# Minibinder mutations against a Burkholderiales nucleoside deaminase

The target was a nucleoside deaminase from Burkholderiales, possibly a single domain of the protein.

Target sequence: MRFHIRSLGARRRDCLLAGLSWLPVAGLPADTSLREAMRRAEAQRDEALRAGDQPFGAVVLHGGVIVGAAPSRVVTTTDPTAHAEMEAIRDAALRMRTRDLSGAVLVSTSRPCRMCEAAASRAGISRMVYGESLADAGAPQ

Starting binder sequence: MKIETADEFMWEMLDVRNGEQLIELAKRVKESKVPKEDKKDVRDMLEEYLKNPDSENMRKIRKDLKKMLEEIEKS

The two are predicted to dock like this:
């Protein structure tokens, strides 16, 4: 649906009385929810499994956008650090060309190990969530 | 070779891709005047590596990883 918005304006709460269903829907950015991020992490886990790796997946969510995503690559690359969480943090740092992931959420199919938690902490990740229940593991230590 | 900043440590930590590189990072941490947190993080990585099941490759480096863990704990 596309139409011109002549919003009623700059009014804070009162302007939203015209917030009826005819506001444009198309083209609005949608924040990725934790459930959506977990489904993306689960897709990474499924990729790891298909590749013969450990069945784990993770994403890094920042500002409502998935900025990093990875499967476990421990077996397929012969790298014990290539946990899904580490690979997702590595992917996010590469994509954003920065190691500062302040305010990001690490979303993993499994509970992050101490190594992955340390990497998340140093990257400034503010919260870790894991498993189908979206268990809140809190800020990394 | 020294680790000069927390930013430098973070990049070195993310760049580790095998046990030999981890041993090198641990040596640099041991030789550097670094925060206790940097030593803790390297120790946690060493412990994670040592959880891997025995294989021919792991047996070759496991002794060196255990030695480095002991040295970090003493420093």
């Amino acid at each position: 649906m596309r139409f011109h918005i002549r919003s009623l304006g700059a009014r804070r709460r009162d302007c939203l009385l015209a917030g009826l269903s005819w506001l444009p829907v198309a083209g609005l950015p949608a924040d990725t929810s934790l459930r959506e991020a977990m489904r993306r992490a689960e897709a990474q886990r499924d990729e790891a499994l298909r590749a013969g790796d450990q069945p784990f997946g993770a994403v890094v969510l920042h500002g409502g956008v998935i900025v990093g995503a990875a499967p476990s690559r421990v077996v397929t690359t012969t790298d014990p650090t290539a946990h899904a969480e580490m690979e997702a943090i590595r992917d996010a740092a590469l994509r954003m060309r920065t190691r500062d992931l302040s305010g990001a959420v690490l979303v993993s199919t499994s509970r992050p190990c101490r190594m992955c938690e340390a990497a998340a902490s140093r990257a400034g990740i503010s919260r870790m969530v894991y498993g189908e229940s979206l268990a809140d593991a809190g800020a990394p230590q | 070779m020294k680790i000069e900043t927390a930013d430098e440590f973070m990049w070195e930590m993310l760049d580790v891709r095998n046990g030999e590189q981890l041993i090198e990072l641990a040596k640099r941490v041991k030789e550097s005047k670094v925060p206790k947190e940097d030593k803790k993080d390297v120790r946690d990585m060493l412990e994670e590596y040592l959880k891997n099941p025995d294989s021919e490759n792991m047996r070759k480096i496991r002794k060196d990883l255990k030695k480095m863990l002991e040295e970090i704990e003493k420093s």

All structures and outcomes here came from computational prediction, and none was measured in an experiment.

## 1. W11D, R17Y and E48M

Together, W11D, R17Y and E48M were expected to hurt binding severely, and the mutant could not be placed reliably on the target. In the starting binder, Trp11 in the first helix lay against target Arg99, and loop residue Arg17 formed salt bridges with target Asp79 and Glu87. Glu48 in the third helix hydrogen-bonded to target His83. Tyrosine and methionine lack the charges of the residues they replaced, a plausible cost, but no single mutation could be blamed.

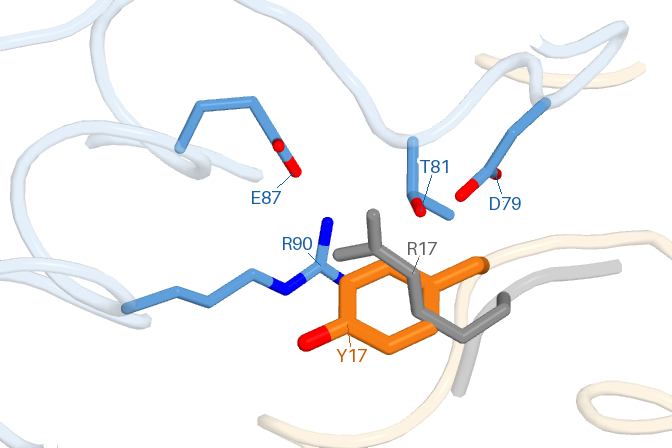
R17Y near target Asp79, Thr81, Glu87 and Arg90, with the mutant overlaid on the parent's pose, the old side chain gray, the new one orange and target residues blue. Only one of the repeated predictions is pictured each time, with dashes for its possible hydrogen bonds; the text follows the consensus of the predictions, so the two can differ.

## 2. M13F and D41L

The M13F and D41L mutant was expected to help binding, and it became the parent sequence. In the binder's first helix, Met13 had touched target Ala118 and Ala119, whereas Phe13 lay against Met86 and Ala119. In the third helix, Leu41 gave up the aspartate's salt bridge with target Arg122 but nestled against Ala118, Ala119 and Arg122. Better coverage of this largely nonpolar patch probably outweighed the lost charge pair, though the credit could not be divided between the mutations.

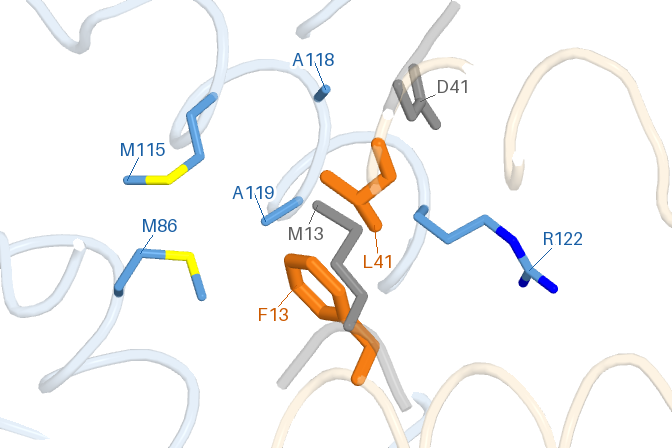
M13F and D41L with target Met86, Met115, Ala118, Ala119 and Arg122.

## 3. D15M, R17K and E47I

Combining D15M, R17K and E47I was expected to hurt. Binder position 15, in the first helix, had no lasting target contact with either side chain, and Ile47 in the third helix lost only a marginal brush with target Arg114. The clearer change was in the loop, where Lys17 lost the salt bridge to target Glu87 yet stayed near the like-charged Arg90. Positive charge alone may not have replaced arginine's reach and broad guanidinium group.

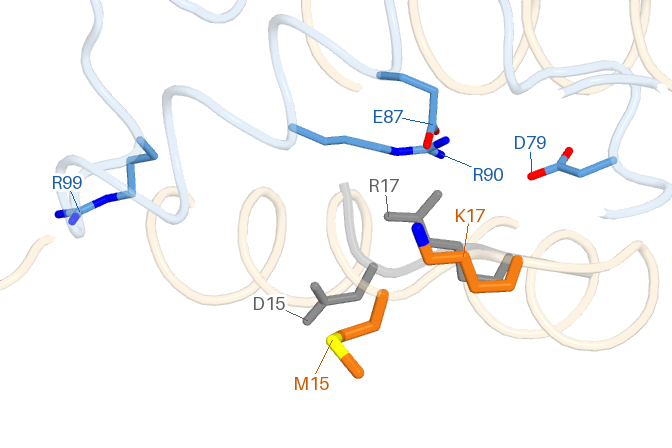
R17K and D15M with target Asp79, Glu87, Arg90 and Arg99.

## 4. R17G and E48N

R17G with E48N was expected to hurt badly, and no trustworthy complex emerged. Glycine removed the binder loop side chain that had paired with target Glu87. Asparagine, shorter than glutamate and neutral, may have been unable to reach target His83 and Met115 from the third helix. Either loss could have accounted for the result.

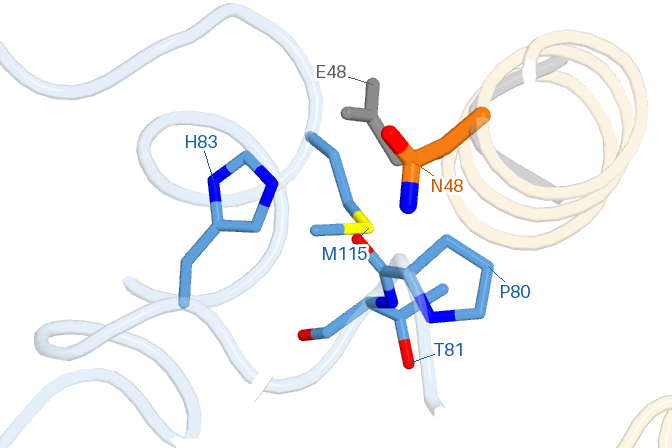
E48N, overlaid on the parent's pose, with target Pro80, Thr81, His83 and Met115.

## 5. W11F and L41M

A large setback came with W11F and L41M, which were expected to hurt binding substantially. The contacts did not explain it. Binder Phe11 still met target Arg99, Met41 retained leucine's partners Ala118, Ala119 and Arg122, and binder Glu47 even regained a salt bridge with target Arg114. Flexible methionine might have fitted the patch less snugly than branched leucine, but this mutant did not separate the mutations.

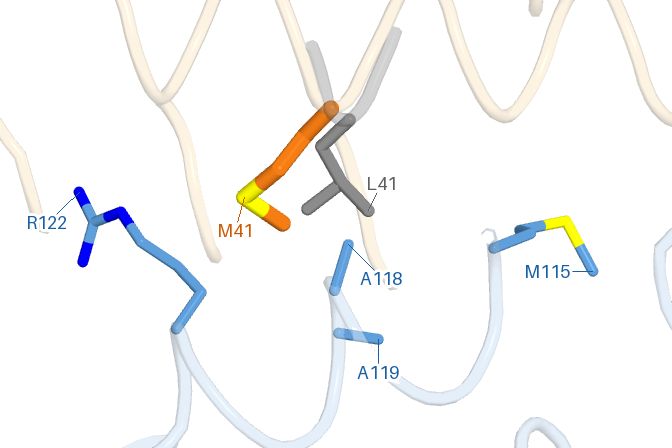
L41M with target Met115, Ala118, Ala119 and Arg122.

## 6. A6V and D44W

The pairing of A6V and D44W was expected to hurt greatly, leaving the binder's position uncertain. In the parent sequence, Ala6 in the first helix made a backbone hydrogen bond with target Arg122, and Asp44 in the third helix rested on target Met115. Both replacements added bulk where the chains were already close, so crowding was a possible cause.

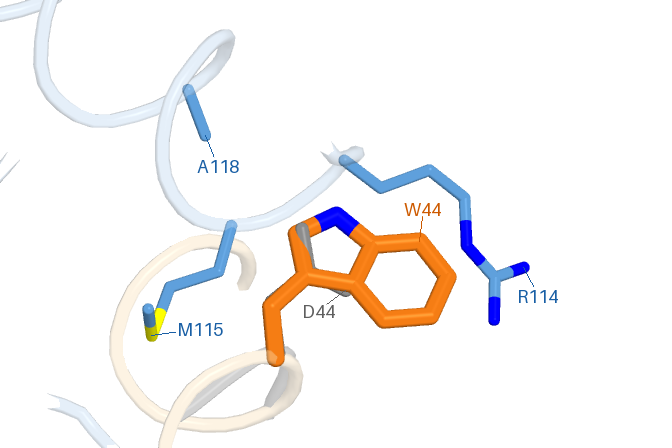
D44W with target Arg114, Met115 and Ala118.

## 7. L14M and L41M

Swapping two leucines for methionine, L14M and L41M, was expected to hurt. In the binder's first helix, Met14 kept the backbone hydrogen bond to target Arg90 and the contact with Arg99, but shifted its packing from Arg90 to Ile89. Met41 lost target Ala119, and nearby binder Asp44 lost Met115. Both mutants carrying L41M had now fared poorly, which suggested that leucine's shape suited that site better.

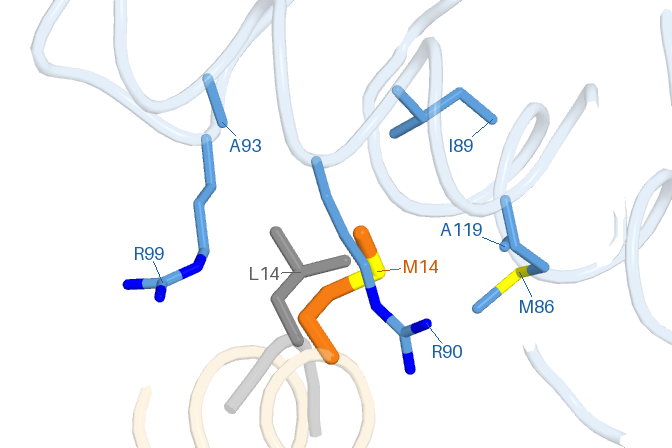
L14M with target Met86, Ile89, Arg90, Ala93, Arg99 and Ala119.

## 8. L41I and E48D

Although chemically conservative, L41I and E48D were expected to hurt sharply, and the mutant had no dependable binding orientation. Both lay in the binder's third helix. Isoleucine branches nearer the backbone than leucine, which could have spoiled the fit against target Ala118 and Ala119. Aspartate kept the charge of Glu48 but may have fallen short of target His83.

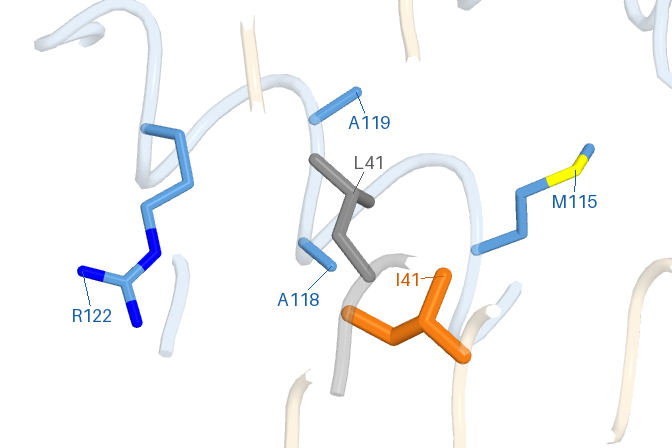
L41I with target Met115, Ala118, Ala119 and Arg122.

## 9. L14F and E48A

For L14F with E48A, the verdict was that the pair was expected to hurt considerably. Binder Phe14 spread across target Ile89, Arg90, Ala93 and Arg99, though without leucine's backbone hydrogen bond to Arg90. Ala48 lost the hydrogen bond and packing with target His83 and only grazed Pro80, Thr81 and Met115. Every replacement of Glu48 had accompanied a large decline, pointing to its His83 interaction as important, although it was never mutated alone.

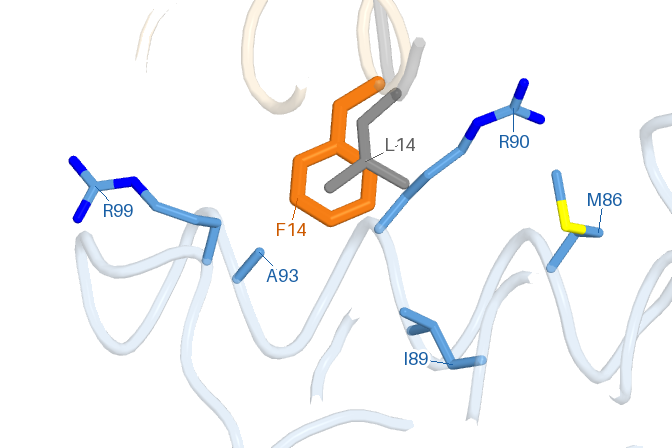
L14F with target Met86, Ile89, Arg90, Ala93 and Arg99.

## 10. W11F and E47D

W11F and E47D were expected to make little difference, so the parent sequence was retained. Binder Phe11 no longer held target Arg99, while Asp47 turned a faint contact with target Arg114 into a salt bridge. The changes may have offset each other, or both positions may have mattered little. The apparent tolerance of W11F made L41M the likelier source of trouble in trial 5.

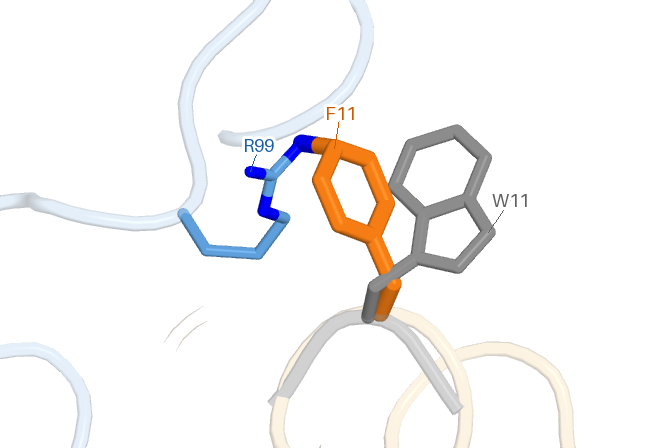
W11F with target Arg99.

## 11. W11F, D44E and N52E

The mutant carrying W11F, D44E and N52E was expected to help and was adopted as the parent sequence. Where binder Asp44 had touched only target Met115, Glu44 also reached Ala118 and Arg114, forming a salt bridge with the latter. Phe11 lost target Arg99, and loop residue Glu52 lay against target Pro80 as asparagine had. Binder Lys40 also gained target Ala118. Glutamate's extra methylene at position 44 offered the clearest explanation, though D44E was not isolated.

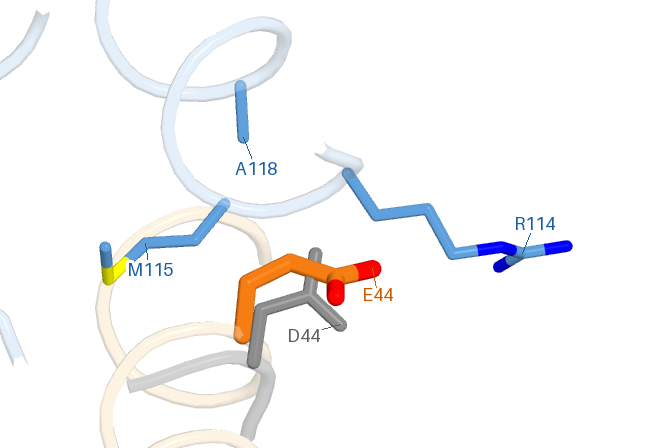
D44E with target Arg114, Met115 and Ala118.

## 12. A6F and V16A

A6F and V16A were expected to hurt heavily, and no convincing arrangement of the chains was found. Binder Ala6 had sat against target Arg99 with a backbone hydrogen bond to Arg122, where a phenyl ring might not have fitted. Loop residue Val16 had bonded to target Arg90 through its backbone, an interaction that alanine could in principle preserve.

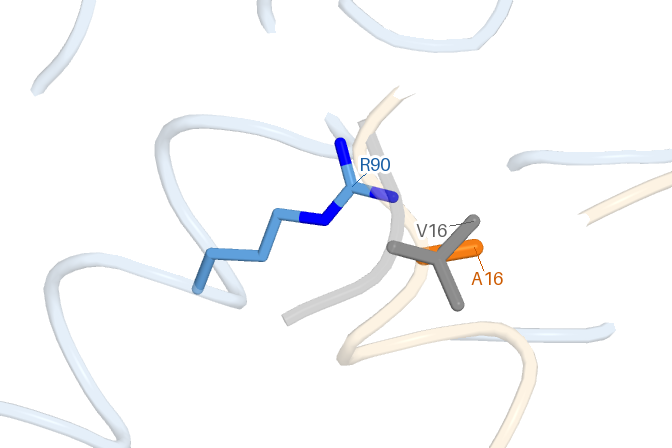
V16A with target Arg90.

## 13. F11M and V16A

With F11M and V16A, the mutant was expected to help, and it replaced the parent sequence. Binder Ala16 preserved the backbone hydrogen bond to target Arg90, and Met11, like Phe11, had no persistent target partner. Elsewhere, target Arg122 gained packing with binder Glu37 and lost it with Met10 and Leu41. These contacts did not explain the improvement. The tolerance of V16A here did, however, implicate A6F in trial 12.

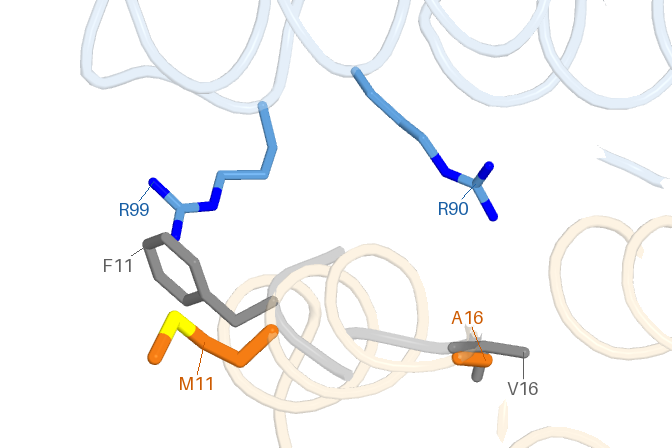
V16A and F11M with target Arg90 and Arg99.

## 14. E44D and S55N

Introducing E44D and S55N was expected to hurt. Binder loop position 55 stayed clear of the target either way. Asp44 kept the salt bridge with target Arg114 and the contact with Met115, but no longer reached Ala118. Binder Lys40 also lost Ala118, along with its hydrogen bond to the backbone of target Gln141. Side-chain length therefore appeared to matter at position 44 even when the charge pair survived.

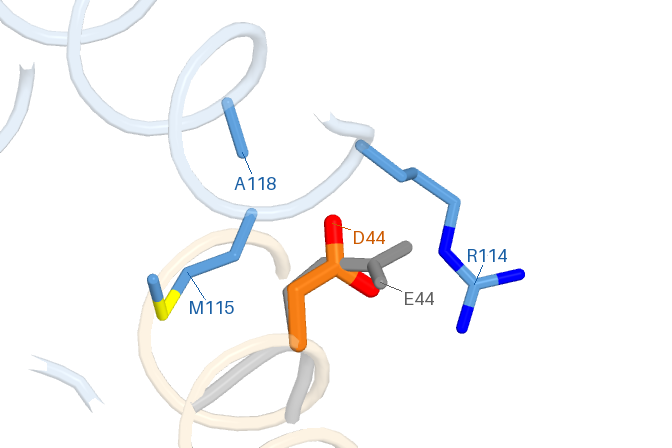
E44D with target Arg114, Met115 and Ala118.

## 15. A16V and E44D

Two reversions to starting residues, A16V and E44D, were expected to hurt. Binder Val16 maintained the backbone hydrogen bond to target Arg90, while Asp44 and Lys40 again lost target Ala118. New contacts from binder Met10 to target Arg122 and Ala123 evidently did not compensate. The repeated decline strengthened the case for Glu44 but left the contribution of position 16 unresolved.

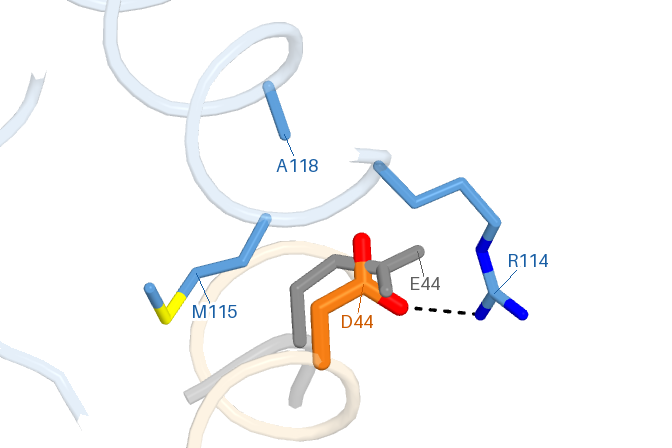
The E44D reversion beside target Arg114, Met115 and Ala118.

## 16. D38F and E44D

D38F alongside E44D was expected to hurt drastically, and the complex could not be modelled with confidence. Phenylalanine removed the charge with which Asp38, in the binder's third helix, had paired with target Arg122. Since the other E44D mutants had declined less, losing this salt bridge or adding the bulky ring probably caused the extra damage.

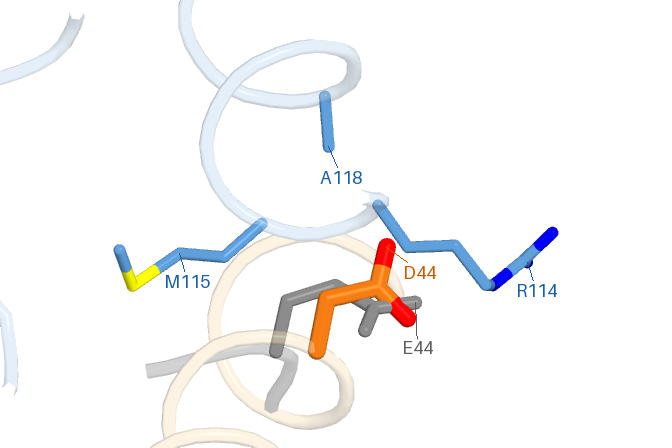
E44D among target Arg114, Met115 and Ala118.

## 17. F9M and A16S

F9M and A16S were expected to hurt, and neither was kept. In the binder's first helix, Phe9 had rested against target Arg122, which Met9 only skimmed. Ser16 retained the backbone hydrogen bond to target Arg90, but binder Phe13 lost target Met86 and Arg90. A flat aromatic ring may have supported the arginine better than methionine did, though an effect of serine on the loop could not be excluded.

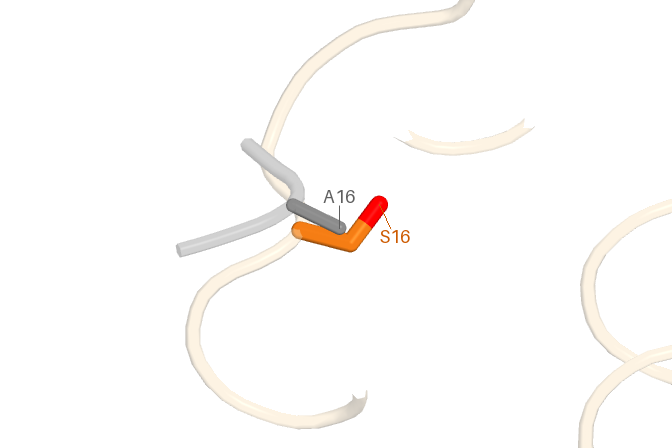
A16S, with no target residue near enough to be drawn.

## The best design and what the predictions favored

The best design came from trial 13 and carried W11M, M13F, V16A, D41L, D44E and N52E. Its interface was modelled with confidence, and it was expected to bind far better than the starting sequence.

Final binder sequence: MKIETADEFMMEFLDARNGEQLIELAKRVKESKVPKEDKKLVREMLEEYLKEPDSENMRKIRKDLKKMLEEIEKS

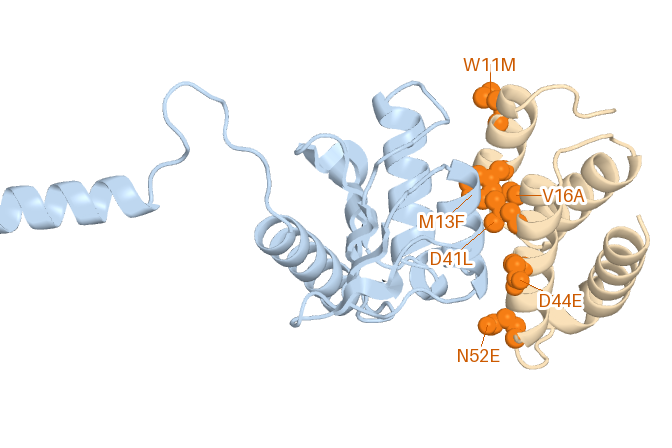
The whole final complex, with the target pale blue, the binder pale orange and side chains that differ from the start as orange spheres.

The predictions favored a well-fitted nonpolar center, with binder Phe13 against target Met86 and Arg90, Leu14 against Arg90 and Leu94, and Leu41 over Ala118 and Ala119. Binder Met45 also covered target Met86 and Met115, and Phe9 supported target Arg122.

Around that center, they favored charged side chains with the right reach. Binder Arg17 paired with target Asp79 and Glu87, and Asp38 with Arg122. Glu44 paired with target Arg114 while extending to Ala118, and Glu48 hydrogen-bonded to His83. Alanine suited binder positions 6 and 16, whose backbones bonded to target Arg122 and Arg90 respectively, and position 11 did not need tryptophan.

Because mutations always came in groups, the cautions remained inferences. The predictions argued against bulk at binder position 6, methionine or isoleucine at 41, aspartate or tryptophan at 44, and replacing Arg17, Asp38 or Glu48, even with a similar side chain where one was tried.